Researcher: What is the target?

Modeller: It is an HhH-GPD domain-containing protein from a marine sediment metagenome, possibly just one domain of it. The site is mainly helical, with exposed aromatic side chains among charged ones. Everything said here about structures and binding comes from computational prediction rather than measurement.

Researcher: The target sequence is: MTDNELSLWELQARLIYAVLVAGKSAEFAEMKTLALVGNRVDDLPFQIINDHIVCGDIEDWLRRERTGSYGRLVKCLPDLIRLDPHNCTIQELEAVHGVGPKTSRFYILWTRPDAMCAALDTHVLKWLRSLGYDAPKSTPQTGARYEELEQAFLREAKERGTTPRELDYEIWAWYATRGNQ

The starting design, a 65-residue minibinder, is: MISEKQAKNYLKQFEKSSPELRDEALKVLEKNKDSDDLPEEALELMKKARKEYKEKGIKVEFRGR

Predicted starting complex, target first:
Amino acid sequence: MTDNELSLWELQARLIYAVLVAGKSAEFAEMKTLALVGNRVDDLPFQIINDHIVCGDIEDWLRRERTGSYGRLVKCLPDLIRLDPHNCTIQELEAVHGVGPKTSRFYILWTRPDAMCAALDTHVLKWLRSLGYDAPKSTPQTGARYEELEQAFLREAKERGTTPRELDYEIWAWYATRGNQ
Amino acid sequence: MISEKQAKNYLKQFEKSSPELRDEALKVLEKNKDSDDLPEEALELMKKARKEYKEKGIKVEFRGR
């Protein structure tokens, strides 16, 4: 269930952040999210993006703000803003161009305190390997492999008396030098 | 081997905790500075810090990562 303390503005901003942070640092993603939508706080982030789509200048805008990933984002954002950020499912998130199993589950973990999923990034995978799991160096590409490691992560959280959301953050807190890099 | 940036990020998790818990966090960091793995003690201390924050009404922000 989505955290009821998060406004629609914040949910939309976090979804934009989640697609921007892929392959970037948390500092970069925060800065770029604010550059795109932080100067128009009276407008919803999805409305700001839609205005640029309708105007036909979305790629020029992304390049002016130096978000990188221009080809991916130009294809991603039109689909992304059609989602209901409060109620969207992992499957609906994964249907968006450029959104994979890790990005979708990161958004869900970040916005839903009771989320039972794992964002299998390099840090979580490294941690699982340190416990003896046969975890690859990068996000698994097959659904069965992803699910197997996700179940391992969920078991580890349960055994430690913590939540998947909290465990995910604690792993990051120890391993990260520059966010998600 | 833990980098300076890793150490700062880990210790930031305790910035609003009790002095005793912050001291414990430093000791765990020093004991494990040559390790590449996340020690179980560090996980336990971060969990304790979050419990302290909840008890004191300090809001925990899960910033984007």

How do they meet?

Modeller: The binder's three helices and the loop before helix 3 gather around the target's Trp174. Its C-terminal tail reaches toward the target's Phe106, Asp121 and Asp168. Each candidate is compared with the best binder so far, the parent sequence.

Researcher: Do the binder replacements Pro39 to Val, Glu40 to Asp and Leu43 to Ala weaken or strengthen its grip?

Modeller: They greatly weaken the predicted grip. Pro39 and Leu43 lie against the target's Trp174 and Trp127, and Glu40 pairs with its Arg160. The candidate settles elsewhere, with Val39 on the target's Asp51, His52 and Cys55. Shortening side chains at the start of helix 3 may undermine the original pose.

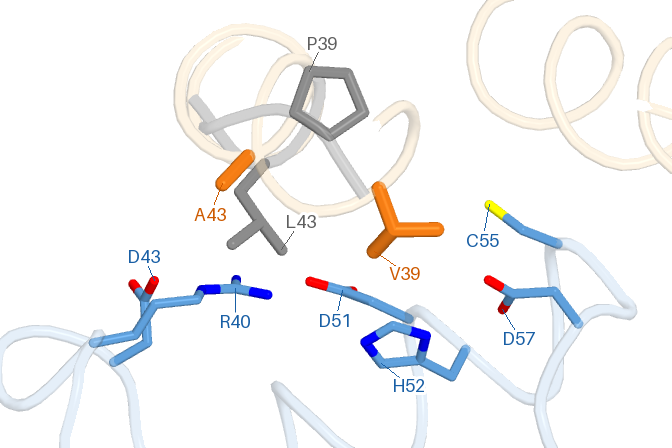
Pro39 to Val and Leu43 to Ala near target Arg40, Asp43 and His52, with the old binder laid onto the new pose (old side chains gray, new orange, target residues blue). Here and below, any dashes link polar atoms that lie close in one sampled model; the description keeps to bonds found in a majority of the models.

Researcher: Does Leu38 to Pro strengthen the hold?

Modeller: No, predicted binding stays roughly where it was. Proline keeps this loop against the target's Trp127, Trp174 and Tyr175, but loses Ile171 and a backbone hydrogen bond to Tyr175. New hydrogen bonds from the binder's Asp36 and Asp37 may compensate. The parent sequence stays.

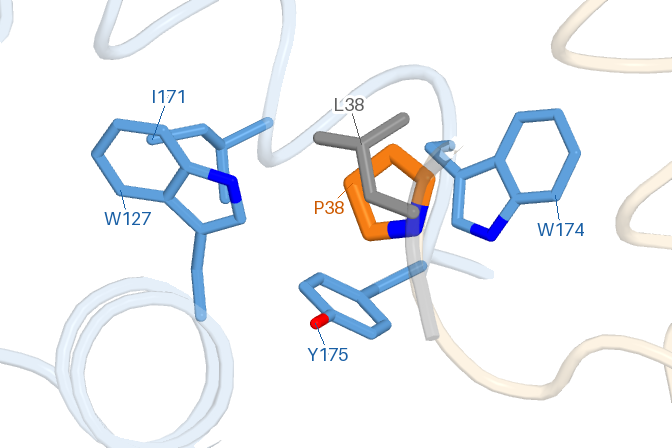
Leu38 to Pro beside target Trp127, Ile171, Trp174 and Tyr175.

Researcher: What is expected of Asp36 to Glu, Asp37 to Phe and Phe62 to Pro?

Modeller: Binding is likely much impaired, and no reliable pose emerges. In the parent sequence, the aspartates meet the target's Lys126 and Ser130, while Phe62 in the tail rests on its Arg165, Glu166 and Tyr169. Either region could be responsible.

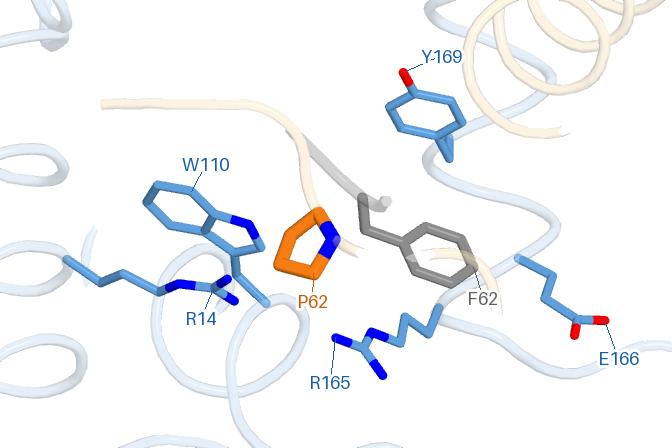
Phe62 to Pro, laid onto the earlier pose, near target Trp110, Arg165, Glu166 and Tyr169.

Researcher: Can Ala42 to Pro, Phe62 to Tyr and Arg65 to Gln be regarded as beneficial?

Modeller: No, they are predicted to be very detrimental, leaving the binder's placement uncertain. Proline could distort helix 3 where Ala42 touches the target's Trp174. Glutamine also lacks the charge with which Arg65 pairs with the target's Asp121 and Asp168.

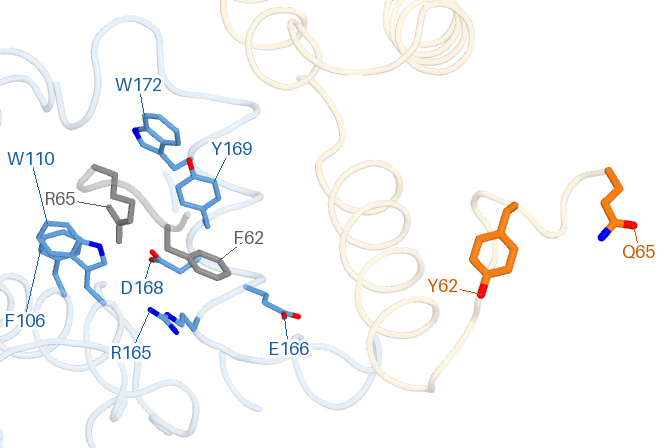
Arg65 to Gln and Phe62 to Tyr, laid onto the earlier pose, near target Phe106, Asp168 and Tyr169.

Researcher: Which direction does binding move with Glu40 to Asn, Lys59 to Ala and Arg63 to Asn?

Modeller: Sharply downward, in the prediction. The original residues form salt bridges with the target's Arg160, Glu5 and Glu30 respectively, which neutral side chains cannot do. The pose changes, and of these positions only Asn63 finds a lasting partner, the target's Asn50.

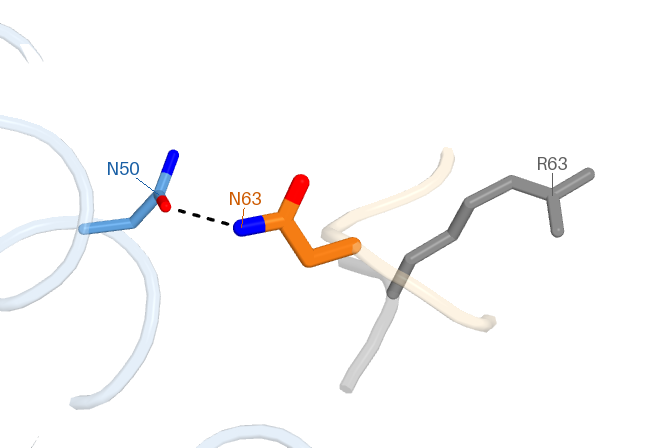
Arg63 to Asn beside target Asn50, with the old binder laid onto the new pose.

Researcher: Characterise the effect of Met46 to Leu.

Modeller: Strongly unfavourable: predicted binding suffers. Met46, in helix 3, rests on the target's Glu170, and with leucine there is no dependable pose. The contacts do not explain so large an effect.

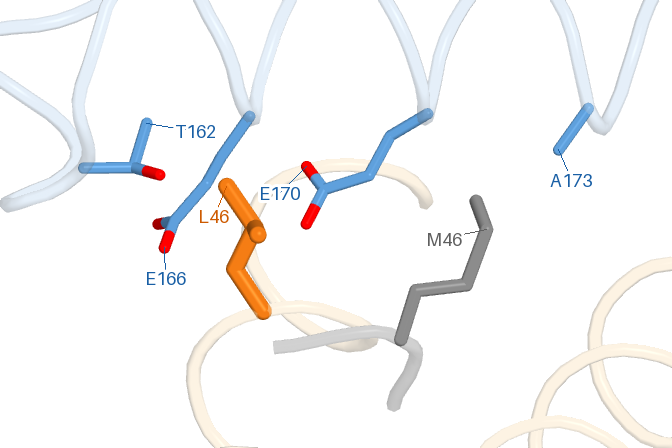
Met46 to Leu, laid onto the earlier pose, near target Glu166, Glu170 and Ala173.

Researcher: Is the grip weaker or stronger with Asn9 to Ile, Gln13 to Asn and Arg65 to Ser?

Modeller: The modelled grip is far weaker. In helix 1, Ile9 still touches the target's Trp172 and Ala173 but cannot make asparagine's hydrogen bond, and the shorter Asn13 only grazes the surface. Ser65 gives up arginine's salt bridges and aromatic contacts, plausibly a major cost.

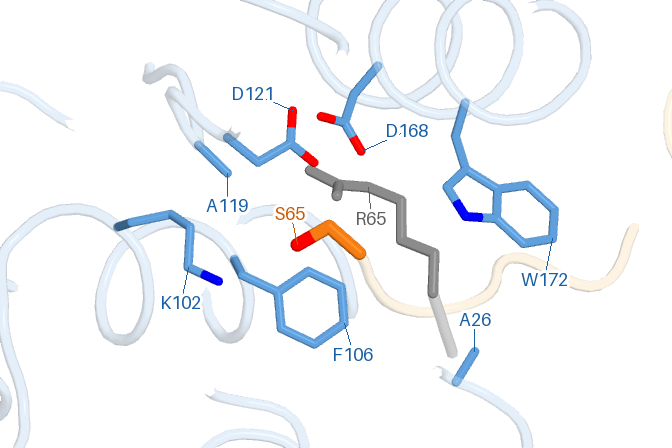
Arg65 to Ser near target Phe106, Asp121, Asp168 and Trp172.

Researcher: Do Asn9 to Ala, Arg50 to Lys and Arg65 to Phe strengthen the hold?

Modeller: No, computed binding gets much weaker. Ala9 loses the hydrogen bond to the target's Ala173, and Lys50 pairs with its Glu166 instead of Glu170. Phe65 moves to the target's Tyr17, Trp110 and their neighbours, leaving the aspartates without that positive partner.

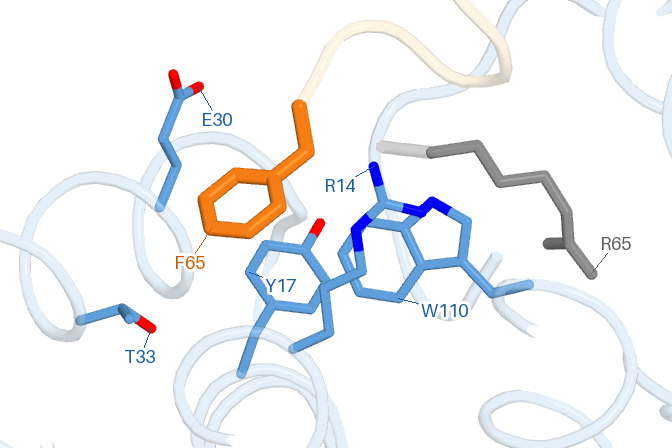
Arg65 to Phe near target Arg14, Tyr17 and Trp110, with the old binder laid onto the new pose.

Researcher: What is expected of Tyr10 to Phe, Leu38 to Pro and Arg63 to Pro?

Modeller: Binding is likely improved, and this candidate becomes the parent sequence. Phe10 keeps its contact with the target's Trp174, and Pro38 sits among the same aromatic rings as before. Pro63 trades the salt bridge with the target's Glu30 for packing on Tyr169 and Trp172. Pro38 alone makes little difference, so the gain probably involves the other replacements or the combination.

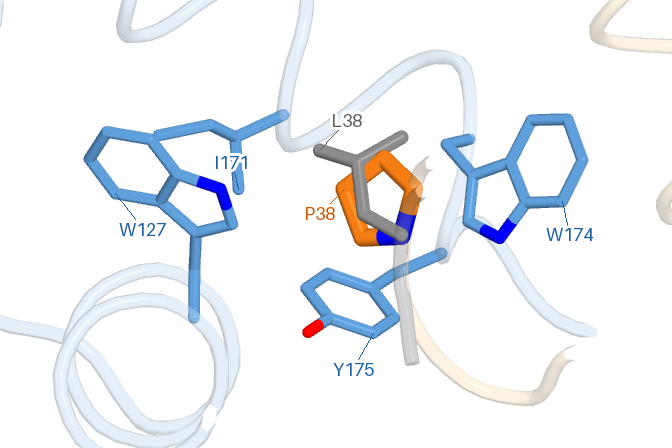
Leu38 to Pro with target Trp127, Ile171, Trp174 and Tyr175.

Researcher: Are Asp36 to Ala, Ala42 to Asp and Glu61 to Ala beneficial?

Modeller: No, the prediction is severely worse, with no trustworthy pose. Ala36 cannot keep the salt bridge to the target's Lys126, and Asp42 would press a charge against its Trp174. Glu61 scarcely reaches the target, so it seems the least likely cause.

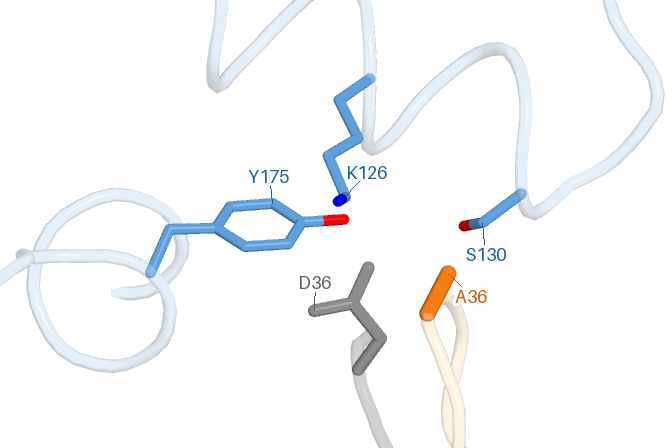
Asp36 to Ala, laid onto the earlier pose, near target Lys126, Ser130 and Tyr175.

Researcher: Which way does binding move with Phe62 to Tyr, Gly64 to Asp and Arg65 to Ala?

Modeller: Downward, as modelled. Tyr62 stays on the target's Arg165 and Tyr169 but loses a backbone hydrogen bond to Trp110, and Asp64 makes only glancing contact. Ala65 cannot pair with the target's Asp121 and Asp168, so the tail becomes more negative near an acidic patch, which probably hurts.

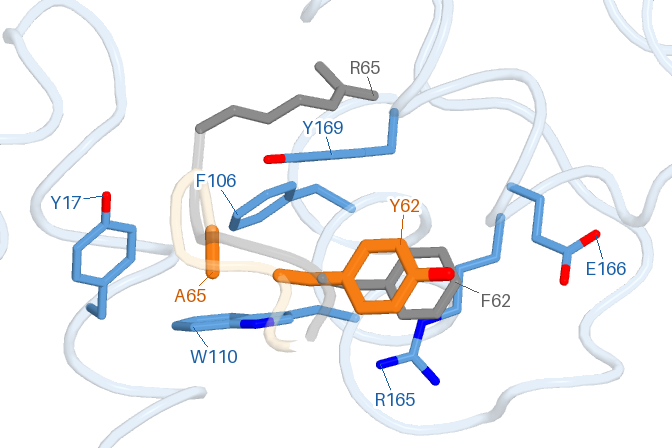
Arg65 to Ala and Phe62 to Tyr near target Tyr17, Trp110 and Tyr169, with the old binder laid onto the new pose.

Researcher: Characterise the effect of Met46 to Leu in the current parent sequence.

Modeller: Favourable: predicted binding improves, and Leu46 is carried forward. It keeps contact with the target's Glu170 and adds Ala173, a small nonpolar surface suited to leucine. The binder's Asp37 gains a salt bridge with the target's Lys126, while its Arg50 loses the one with Glu170. The same replacement fares badly in the starting design, so its value apparently depends on the surrounding sequence.

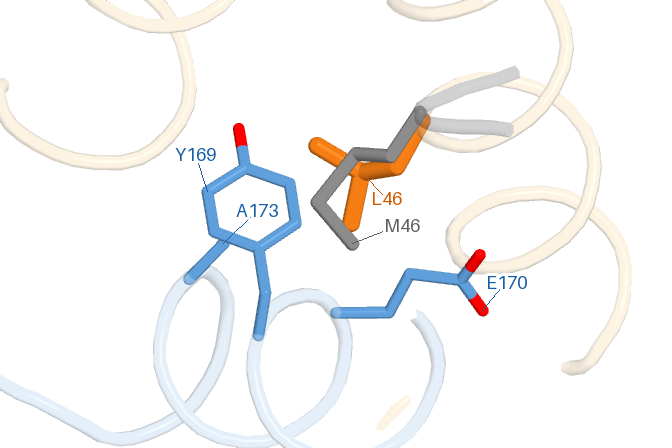
Met46 to Leu beside target Tyr169, Glu170 and Ala173.

Researcher: Do Asn9 to Ala, Arg50 to Lys and Arg65 to Phe now weaken or strengthen the grip?

Modeller: They again weaken the predicted grip considerably. Ala9 loses the hydrogen bond to the target's Ala173, and Lys50 touches its Glu166 without arginine's salt bridge. Phe65 retains the target's Phe106, but a neutral ring cannot replace the pairing with Asp121 and Asp168.

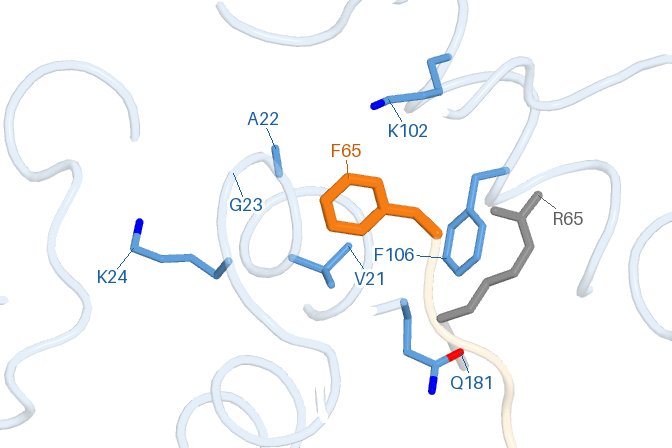
Arg65 to Phe near target Lys24, Lys102 and Phe106.

Researcher: Does Pro38 to Phe strengthen the hold?

Modeller: No, binding is expected to be far weaker. Phenylalanine keeps proline's partners and adds the target's Glu170 and Ile171. However, the binder's neighbouring Asp37 loses its contacts with the target's Lys126, Ser130 and Tyr175. The bulky ring may push the loop out of position, costing more than the extra packing returns.

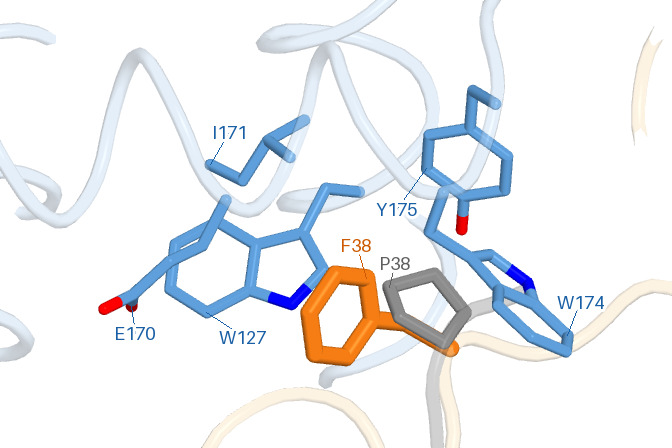
Pro38 to Phe among target Trp127, Glu170, Ile171, Trp174 and Tyr175.

Researcher: What is expected of Leu26 to Lys, Val28 to Ile and Pro63 to Arg?

Modeller: Binding is likely improved, and all three enter the parent sequence. In helix 2, Lys26 makes no lasting contact and Ile28 only brushes the target's Trp174. Arg63 keeps proline's contact with the target's Trp172, adds Phe106 and pairs with Asp121 and Asp168, rather than Glu30 as at the start. The binder's Phe62 shifts onto the target's Phe106 and Leu109. Arginine's long, positive side chain suits this aromatic and acidic patch, though its contribution is not isolated.

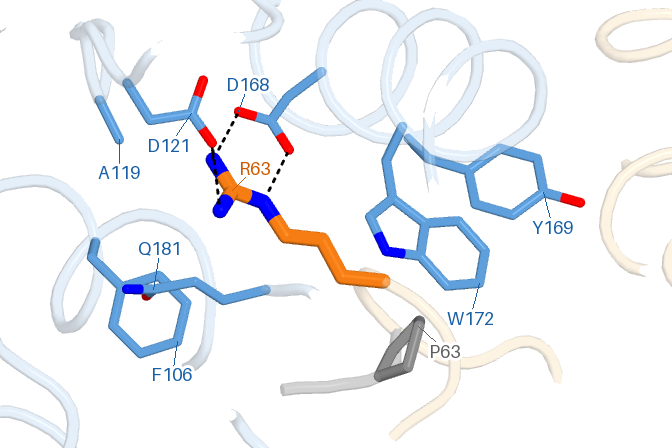
Pro63 to Arg near target Phe106, Asp121, Asp168 and Trp172.

Researcher: Can Gln6 to Ile, Lys47 to Phe and Arg63 to Ser be considered beneficial?

Modeller: No, they are highly detrimental in the model. Ile6 and Phe47 lose hydrogen bonds to the target's backbone at Tyr175 and Arg160 respectively. Ser63 keeps only the target's Trp172. The binder's Arg65 picks up a salt bridge with the target's Asp121, apparently too little to compensate.

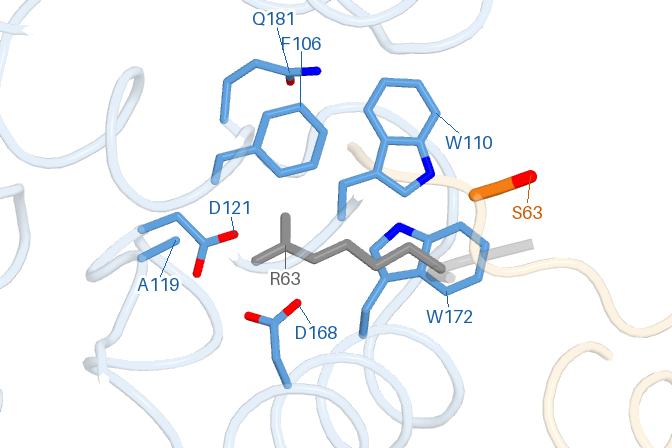
Arg63 to Ser near target Phe106, Asp121, Asp168 and Trp172.

Researcher: Where does binding go with Lys5 to Tyr, Phe10 to Leu and Arg63 to Tyr?

Modeller: Predicted binding goes steeply downward. Tyr5 and Leu10 still touch the target's Thr177 and Trp174, but the binder's Gln6 and Asn9 lose hydrogen bonds. Tyr63 moves to the target's Trp110, and the binder's Arg65 takes over the aspartates. With that charge pairing preserved, a loosened helix 1 may be part of the cost.

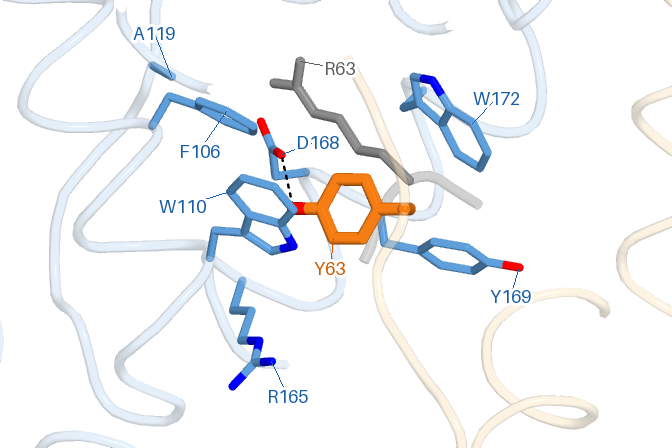
Arg63 to Tyr near target Phe106, Trp110, Asp168 and Trp172.

Researcher: Which design is best overall?

Modeller: The one carrying Tyr10 to Phe, Leu26 to Lys, Val28 to Ile, Leu38 to Pro and Met46 to Leu, with Arg63 restored. Its predicted binding is far better than the start's, and its interface is modelled with confidence.

Its sequence is: MISEKQAKNFLKQFEKSSPELRDEAKKILEKNKDSDDPPEEALELLKKARKEYKEKGIKVEFRGR

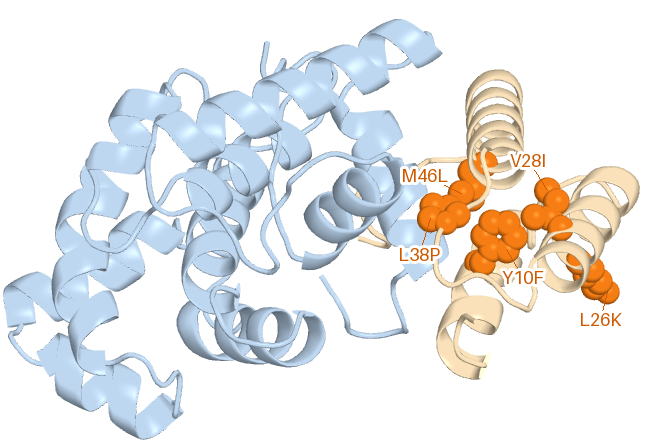
The final complex, with the target pale blue, the binder pale orange and side chains that differ from the start as orange spheres.

Researcher: What does this target want from a binder?

Modeller: The predictions favour a nonpolar cradle for the target's Trp174, including the binder's Phe10, Leu29, Pro38, Pro39 and Ala42. In that setting, Leu46 suits the target's Glu170 and Ala173. Around the cradle, they favour hydrogen bonds to the target's backbone from Gln6, Asn9 and Lys47, and complementary charges: Asp36 and Asp37 for the target's Lys126, Glu40 for its Arg160, and Arg50 for its Glu166.

In the tail, they favour Phe62 for packing and an arginine reaching the target's Asp121 and Asp168. Arg63 fills that role in the best design, while Arg65 lies against the target's Tyr17, Phe106 and Trp110.

They disfavour phenylalanine at binder position 38. Judging only from grouped replacements, they also disfavour proline or charge at 42, removing Arg65, and stripping away the polar contacts around the cradle.